Designing a minibinder against a metallo-beta-lactamase domain

How can a small helical protein grip a surface that is partly greasy and partly polar? The target, a metallo-beta-lactamase domain-containing protein from Leotiomyceta, offers strands rich in hydrophobic side chains beside a histidine-rich loop and a short helix. A binder has to cover the former while accommodating the polar groups nearby.

Target sequence: MPLQTYHHSSSIKGLSSITTLIVGAEESIMIDPPFLISDAVSVVSWVKTTTDKPLKAVFVTHHHPDHFFSANPILEAFPSAKFYAAPHVVEGINREYAAKVKY

Starting binder: SPEYGVDVDAFEREMVDLVANDAPPEAVADYLNRVGDAINALYDRLDDPELGLSDDDRRFIRRNIMALKPLATIVIAYYYLIPGDTRGFQEIN

The two are predicted to dock like this:
Amino acid sequence: MPLQTYHHSSSIKGLSSITTLIVGAEESIMIDPPFLISDAVSVVSWVKTTTDKPLKAVFVTHHHPDHFFSANPILEAFPSAKFYAAPHVVEGINREYAAKVKY
Amino acid sequence: SPEYGVDVDAFEREMVDLVANDAPPEAVADYLNRVGDAINALYDRLDDPELGLSDDDRRFIRRNIMALKPLATIVIAYYYLIPGDTRGFQEIN
């Protein structure tokens, strides 16, 4: 069964980052949501116009200390979606969040 | 071979081996960790003013980042969408 792959390019202020949507037979997944909230809102609309398969996961491939992914608008719009990463990426996200709160 | 890149071909061969052998969740996590670490290291090089990067060096680094992301994407898609196996991933709070 073929997977369908779609790409969204964020705004220039969002560093023209690429969000990938992969659509399978029963569900879809997203990889690397954008950095800006406004770009995340655009991605929500883009997912809805691209597929009717439910979005079940949002993955991030890396964590960069100067940029926070804006996954919340996407996760709120697709409440069945869970947010995932590999262990080192999760550790980096949690460390940066804790450091940012304490400063 | 430019010192500012990574061995993308090795990462690709490892991805193929992971998928071909239905690698266990520990190997999937290890692979995705190493890809993410490599992407972060490449971004750190772009941000390091002491390296004196040329425009060609910057383009090369960016091409390496763009070559690594699809490798992670394929592994994620293979393990998540085909068998539904999330054991190599962690949920973010």

The starting design meets the target through its second and third helices and a loop near its C-terminus. All structures and effects of edits described here come from computer prediction, and none is measured. Each variant is made from, and compared with, the best design so far, called the current lead. Edited residues always belong to the binder.

Variant 1. What follows from changing Leu32 to Phe in the second helix? Result: Predicted binding is much weaker. Leucine only grazes the target's Ala86, and with phenylalanine no reliable binding arrangement emerges. The larger ring may not fit here.

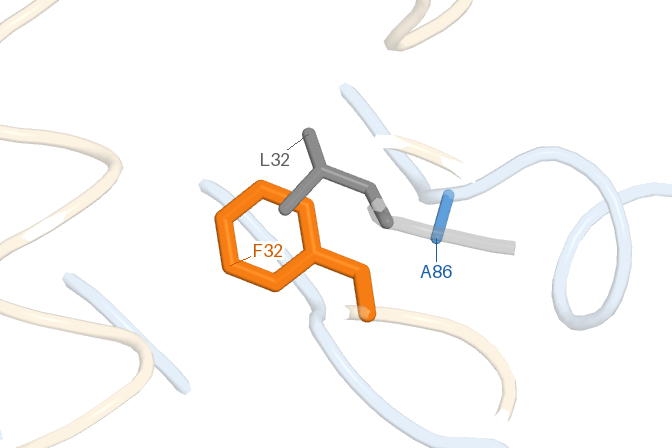
Leu32 to Phe near the target's Ala86, with the old side chain gray, the new one orange and target residues blue. The close-ups each come from a single predicted structure, whose polar contacts are dashed; some don't hold up in repeat predictions, and the text doesn't count them.

Variant 2. How does the next position respond to Asn33 to Leu? Result: Predicted affinity is far lower. Asparagine rests against the target's His88 and hydrogen bonds to its backbone. Leucine is similar in size but cannot make that bond, which may explain why the complex is no longer modelled with confidence.

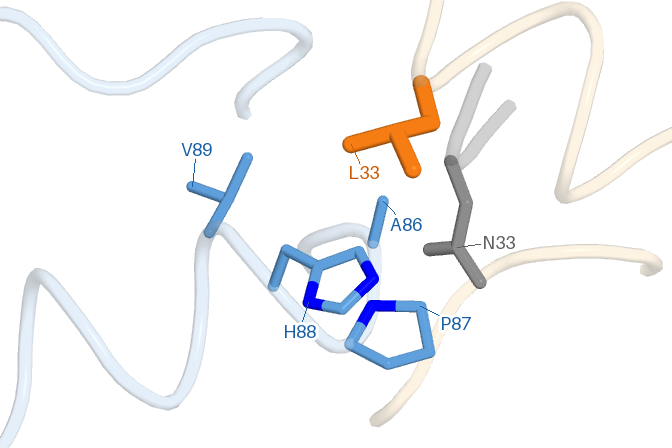
Asn33 to Leu beside the target's Ala86, Pro87, His88 and Val89.

Variant 3. What about Ile39 to Pro, further along the same helix? Result: This variant falls far behind in the prediction. Isoleucine lies against the target's His62, whereas the proline variant has no dependable placement. Proline lacks the backbone NH that a helix uses for hydrogen bonding, so it probably distorts the helix as well as removing that packing.

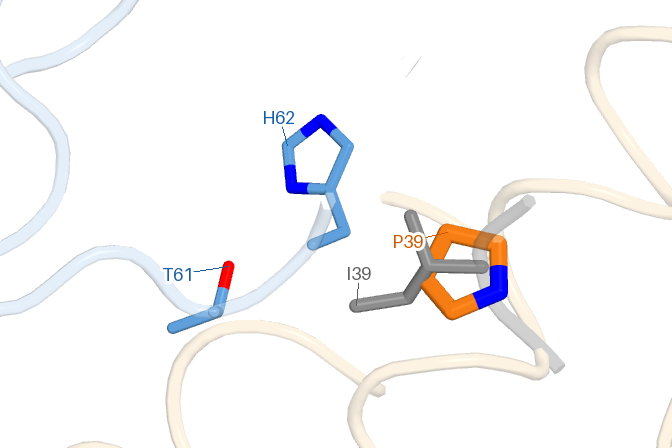
Ile39 to Pro, overlaid on the earlier design's pose, with the target's Thr61 and His62.

Variant 4. What happens when Asn40 to Glu adds a negative charge to the second helix? Result: The variant is predicted to bind more tightly and becomes the current lead. Asparagine hydrogen bonds to the backbone of the target's His63, while glutamate packs against the target's His63 and Pro65. The binder's Asp37 also settles against the target's His88. Greater reach may help, and an acid plausibly suits a histidine-rich loop.

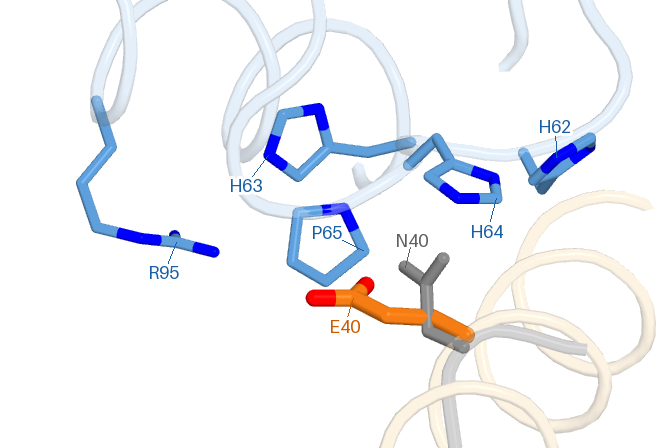
Asn40 to Glu beside the target's His62, His63, His64 and Pro65.

Variant 5. In the C-terminal loop, what is the effect of Gln90 to Pro? Result: The edit is computed to be highly unfavorable. Glutamine forms a backbone-to-backbone hydrogen bond with the target's Ala85 and touches its Pro87 and Val90. Proline loses all of this and merely brushes the target's Tyr84, with which the binder's Ile92 also loses contact. Proline's constrained backbone probably disrupts the pairing of the chains.

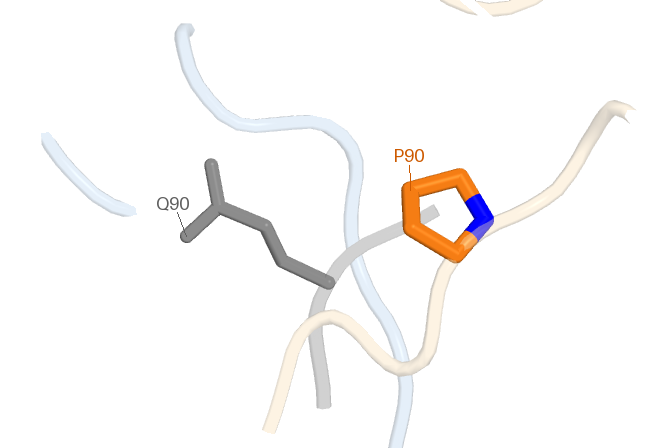
Gln90 to Pro, with the earlier binder overlaid on the new pose and no target residues drawn.

Variant 6. How does Ile76 to Met fare in the third helix? Result: Predicted affinity is about the same, so the current lead stays. Both side chains cover the target's Ile31 and Phe59, and methionine also reaches its Thr61. A flexible hydrophobic residue seems to serve as well as a branched one.

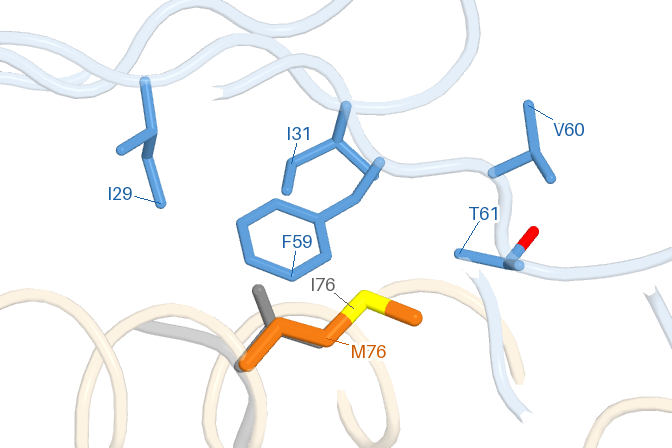
Ile76 to Met among the target's Ile29, Ile31, Phe59 and Thr61.

Variant 7. What does Asn33 to Leu do now that the binder carries Glu40? Result: Predicted binding is again much weaker. The hydrogen bond to the backbone of the target's His88 is no longer possible, and no trustworthy arrangement is found. Glu40 apparently cannot compensate.

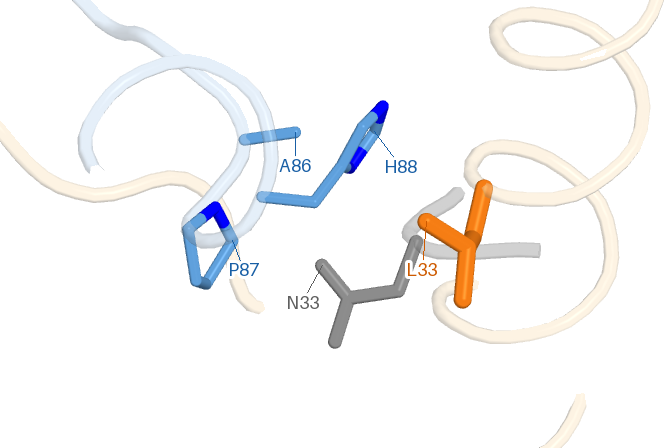
Asn33 to Leu near the target's Ala86, Pro87 and His88.

Variant 8. How does the third helix respond to Ala77 to Pro? Result: The variant is predicted to bind far more weakly. Alanine only skims the target's Leu3, Ile22 and Ile29, yet with proline the binder cannot be placed confidently. A disturbed helix is a likelier cause than the loss of such light contacts.

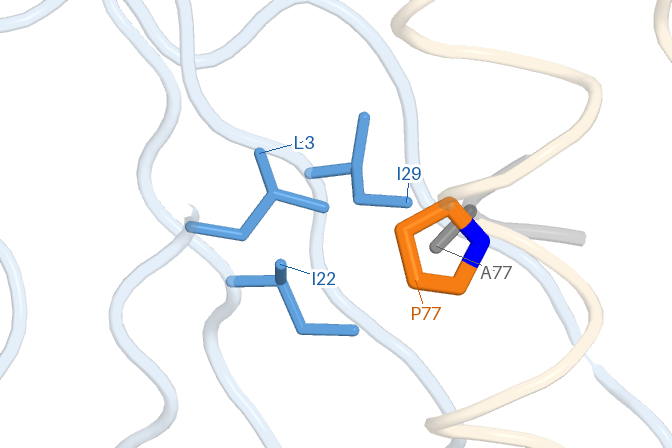
Ala77 to Pro facing the target's Leu3, Ile22 and Ile29.

Variant 9. What is the effect of Ile76 to Glu in that helix? Result: Predicted affinity drops sharply. Isoleucine's packing on the target's Ile31 and Phe59 gives way to an uncertain placement. Since methionine is tolerated, the likely problem is the cost of burying a charge against nonpolar side chains.

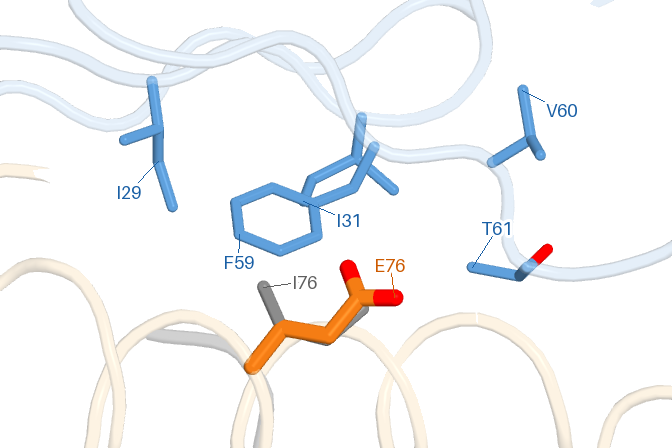
Ile76 to Glu, overlaid on the earlier design's pose, with the target's Ile31, Phe59 and Thr61.

Variant 10. Back in the loop, what comes of Gln90 to Phe? Result: It comes out behind in the prediction. Phenylalanine keeps the backbone bond to the target's Ala85 and the contact with its Pro87, but no longer touches its Val90. Keeping the bond may explain why the setback is smaller than with proline, although glutamine still seems the better fit.

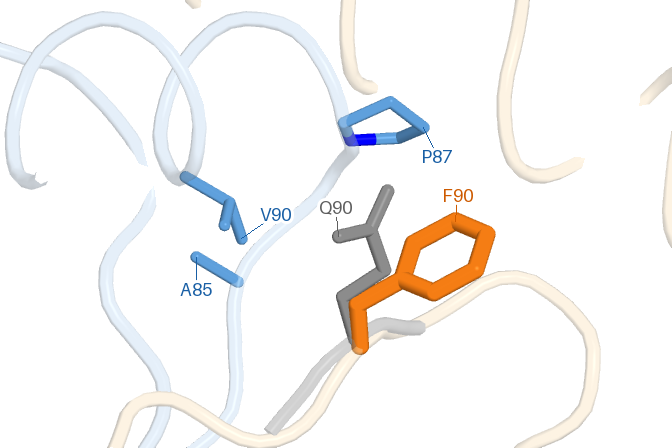
Gln90 to Phe beside the target's Ala85, Pro87 and Val90.

Variant 11. What does Ala72 to Val do in the third helix? Result: The edit is computed to be unfavorable. Both residues touch the target's Thr61, and the binder's Thr73 gains contact with the target's Ile22 and Ile31, so the contacts do not explain the decline. Valine's lower preference for helices might contribute.

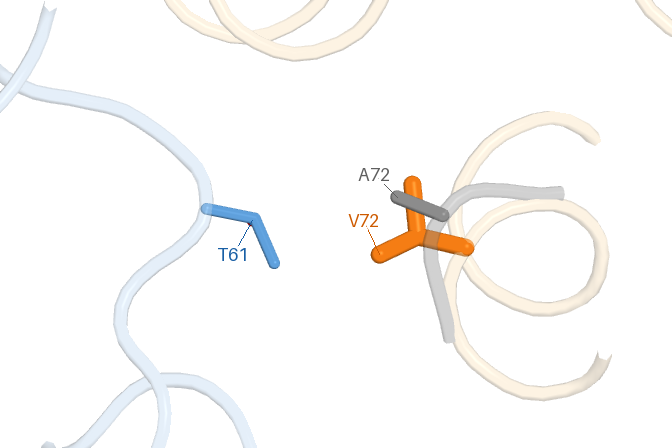
Ala72 to Val next to the target's Thr61.

Variant 12. In the middle of the second helix, how does Gly36 to Pro fare? Result: Predicted binding is much weaker. Glycine sits just within reach of the target's Thr61, His62 and Val89. Proline presses on His62 and Val89, but the binder's Tyr43 loses the target's His62 and the binder's Thr86 loses the target's Tyr84. Strain in the helix probably outweighs the added packing.

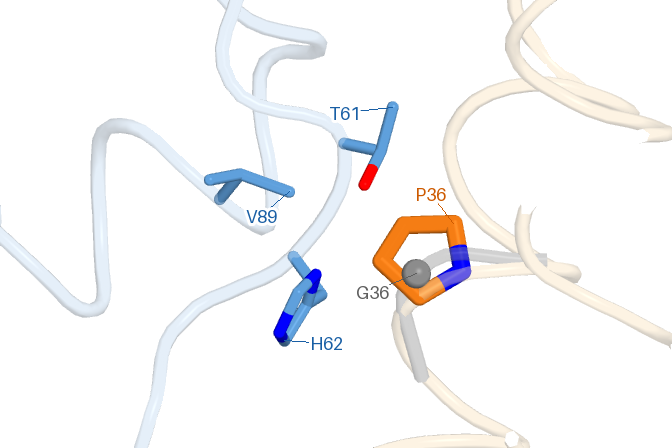
Gly36 to Pro facing the target's Thr61, His62 and Val89.

Variant 13. What happens with Thr86 to Phe in the C-terminal loop? Result: Predicted affinity is far lower. Threonine lies against the target's Tyr84, and phenylalanine keeps that contact while adding the target's Phe59. These contacts do not account for the loss, a reminder that touching more of the target need not improve a design.

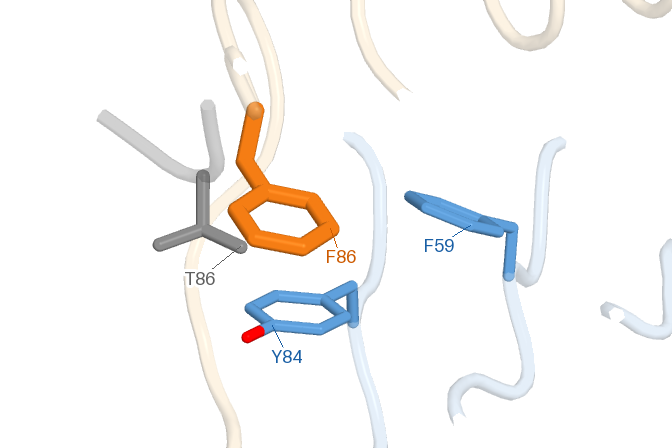
Thr86 to Phe near the target's Phe59 and Tyr84.

Variant 14. What does the second helix make of Gly36 to Ala? Result: This variant comes out ahead in the prediction and becomes the current lead, keeping Glu40. Where glycine hardly reaches the target, alanine's methyl group packs against the target's His62. Alanine also favors helices, so it plausibly fills the space while steadying a backbone that proline would strain.

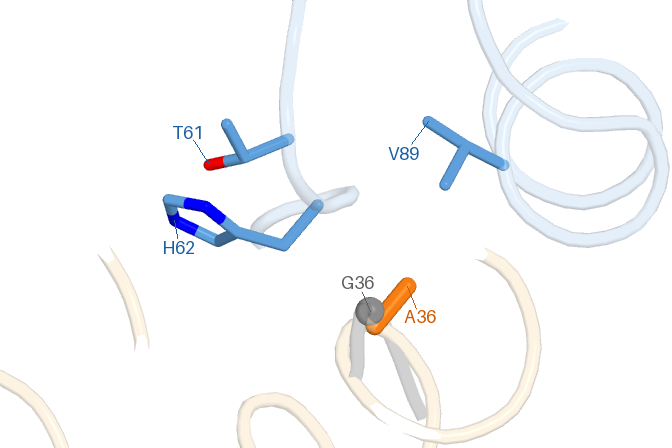
Gly36 to Ala facing the target's Thr61, His62 and Val89.

Variant 15. Toward the end of the third helix, what follows from Leu81 to His? Result: The variant is predicted to bind more weakly. Leucine nestles among the target's Leu3, Ile22, Glu27 and Ile29, while histidine holds no lasting contact. Its polar ring seems poorly matched to this mostly hydrophobic patch.

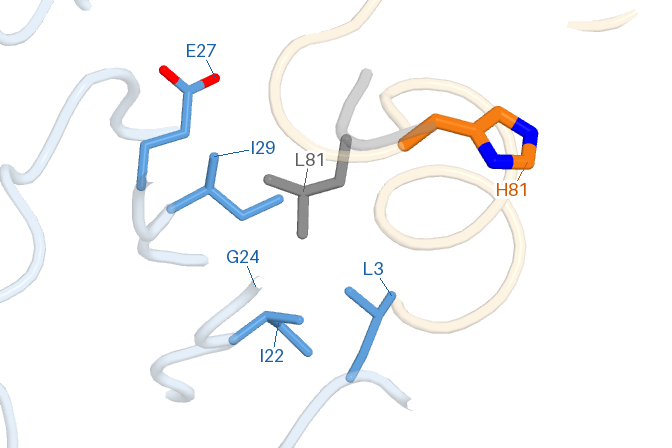
Leu81 to His near the target's Leu3, Ile22, Glu27 and Ile29.

Variant 16. And what about Leu81 to Asn? Result: Predicted affinity is lower here too. Of leucine's partners on the target, asparagine retains only Leu3. As it is close to leucine in size, the two edits together suggest that nonpolar character matters at this position.

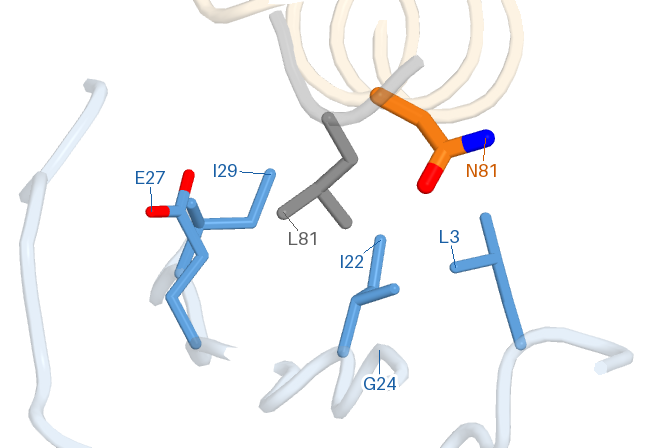
Leu81 to Asn near the target's Leu3, Ile22, Glu27 and Ile29.

Variant 17. In the C-terminal loop, what is the effect of Glu91 to Ile? Result: Predicted binding is much stronger, and the variant becomes the current lead. Glutamate touches the target's Lys82 and Tyr84, and isoleucine keeps only Tyr84. Meanwhile the binder's Tyr80 gains contact with the target's Lys56 and Tyr84. Isoleucine probably suits the aromatic ring better, and its preference for an extended backbone may support the neighboring hydrogen bonds between the chains.

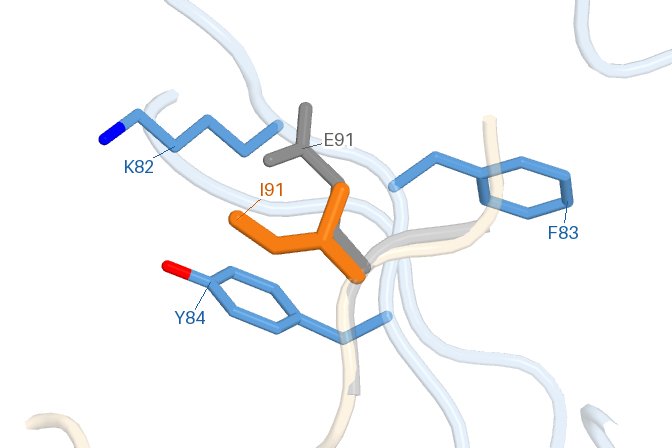
Glu91 to Ile beside the target's Lys82, Phe83 and Tyr84.

Variant 18. How does Ile39 to Leu, a swap of isomers in the second helix, turn out? Result: The edit is computed to be strongly unfavorable. Both residues pack against the target's His62. The binder's Tyr80 loses the target's Tyr84, while the binder's Lys69 gains a salt bridge to the target's Asp32. These shifts do not clearly explain so large a drop, though isoleucine's particular shape may matter.

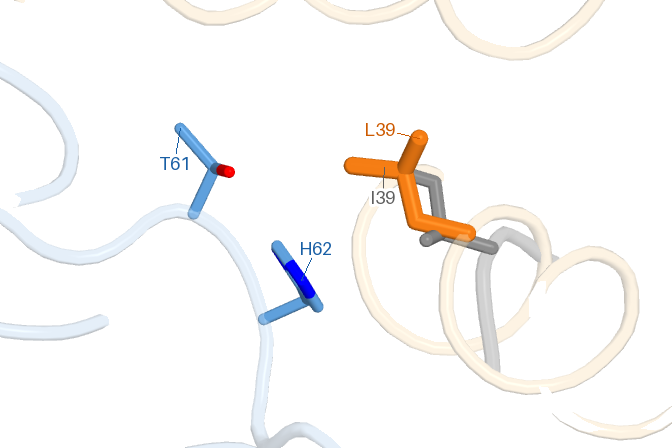
Ile39 to Leu beside the target's Thr61 and His62.

The best design overall is variant 17, which carries Asn40 to Glu, Gly36 to Ala and Glu91 to Ile. Its interface is modelled with confidence, and it is predicted to bind far more tightly than the starting design.

Final binder: SPEYGVDVDAFEREMVDLVANDAPPEAVADYLNRVADAIEALYDRLDDPELGLSDDDRRFIRRNIMALKPLATIVIAYYYLIPGDTRGFQIIN

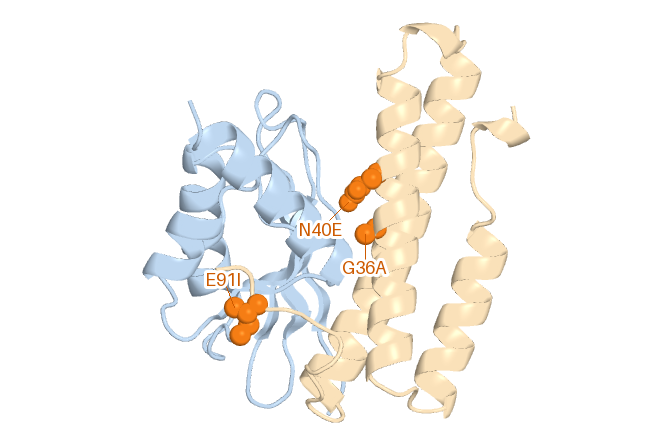
The final complex, with the target pale blue, the binder pale orange and side chains that differ from the start as orange spheres.

What does this target want from a binder? On its strands, the predictions favor nonpolar side chains: isoleucine or methionine at binder position 76 against the target's Ile31 and Phe59, Leu81 against its Leu3, Ile22 and Ile29, and Ile91 against its Tyr84. The binder's Tyr80 and Phe89 also cover this face, though neither is varied. In the loop, the binder's Gln90 and Ile92 pair through their backbones with the target's Ala85 and Phe83.

Along the second helix, the predictions favor Asn33 for its hydrogen bond to the target's His88, a small Ala36 and a branched Ile39 against the target's His62, and Glu40, which in the final model both packs against the target's His63 and hydrogen bonds to its backbone.

They disfavor proline in the contacting helices or at binder position 90, charge at 76, polar residues at 81, leucine at 33 or 39, and the bulkier side chains tried at 32, 72, 86 and 90.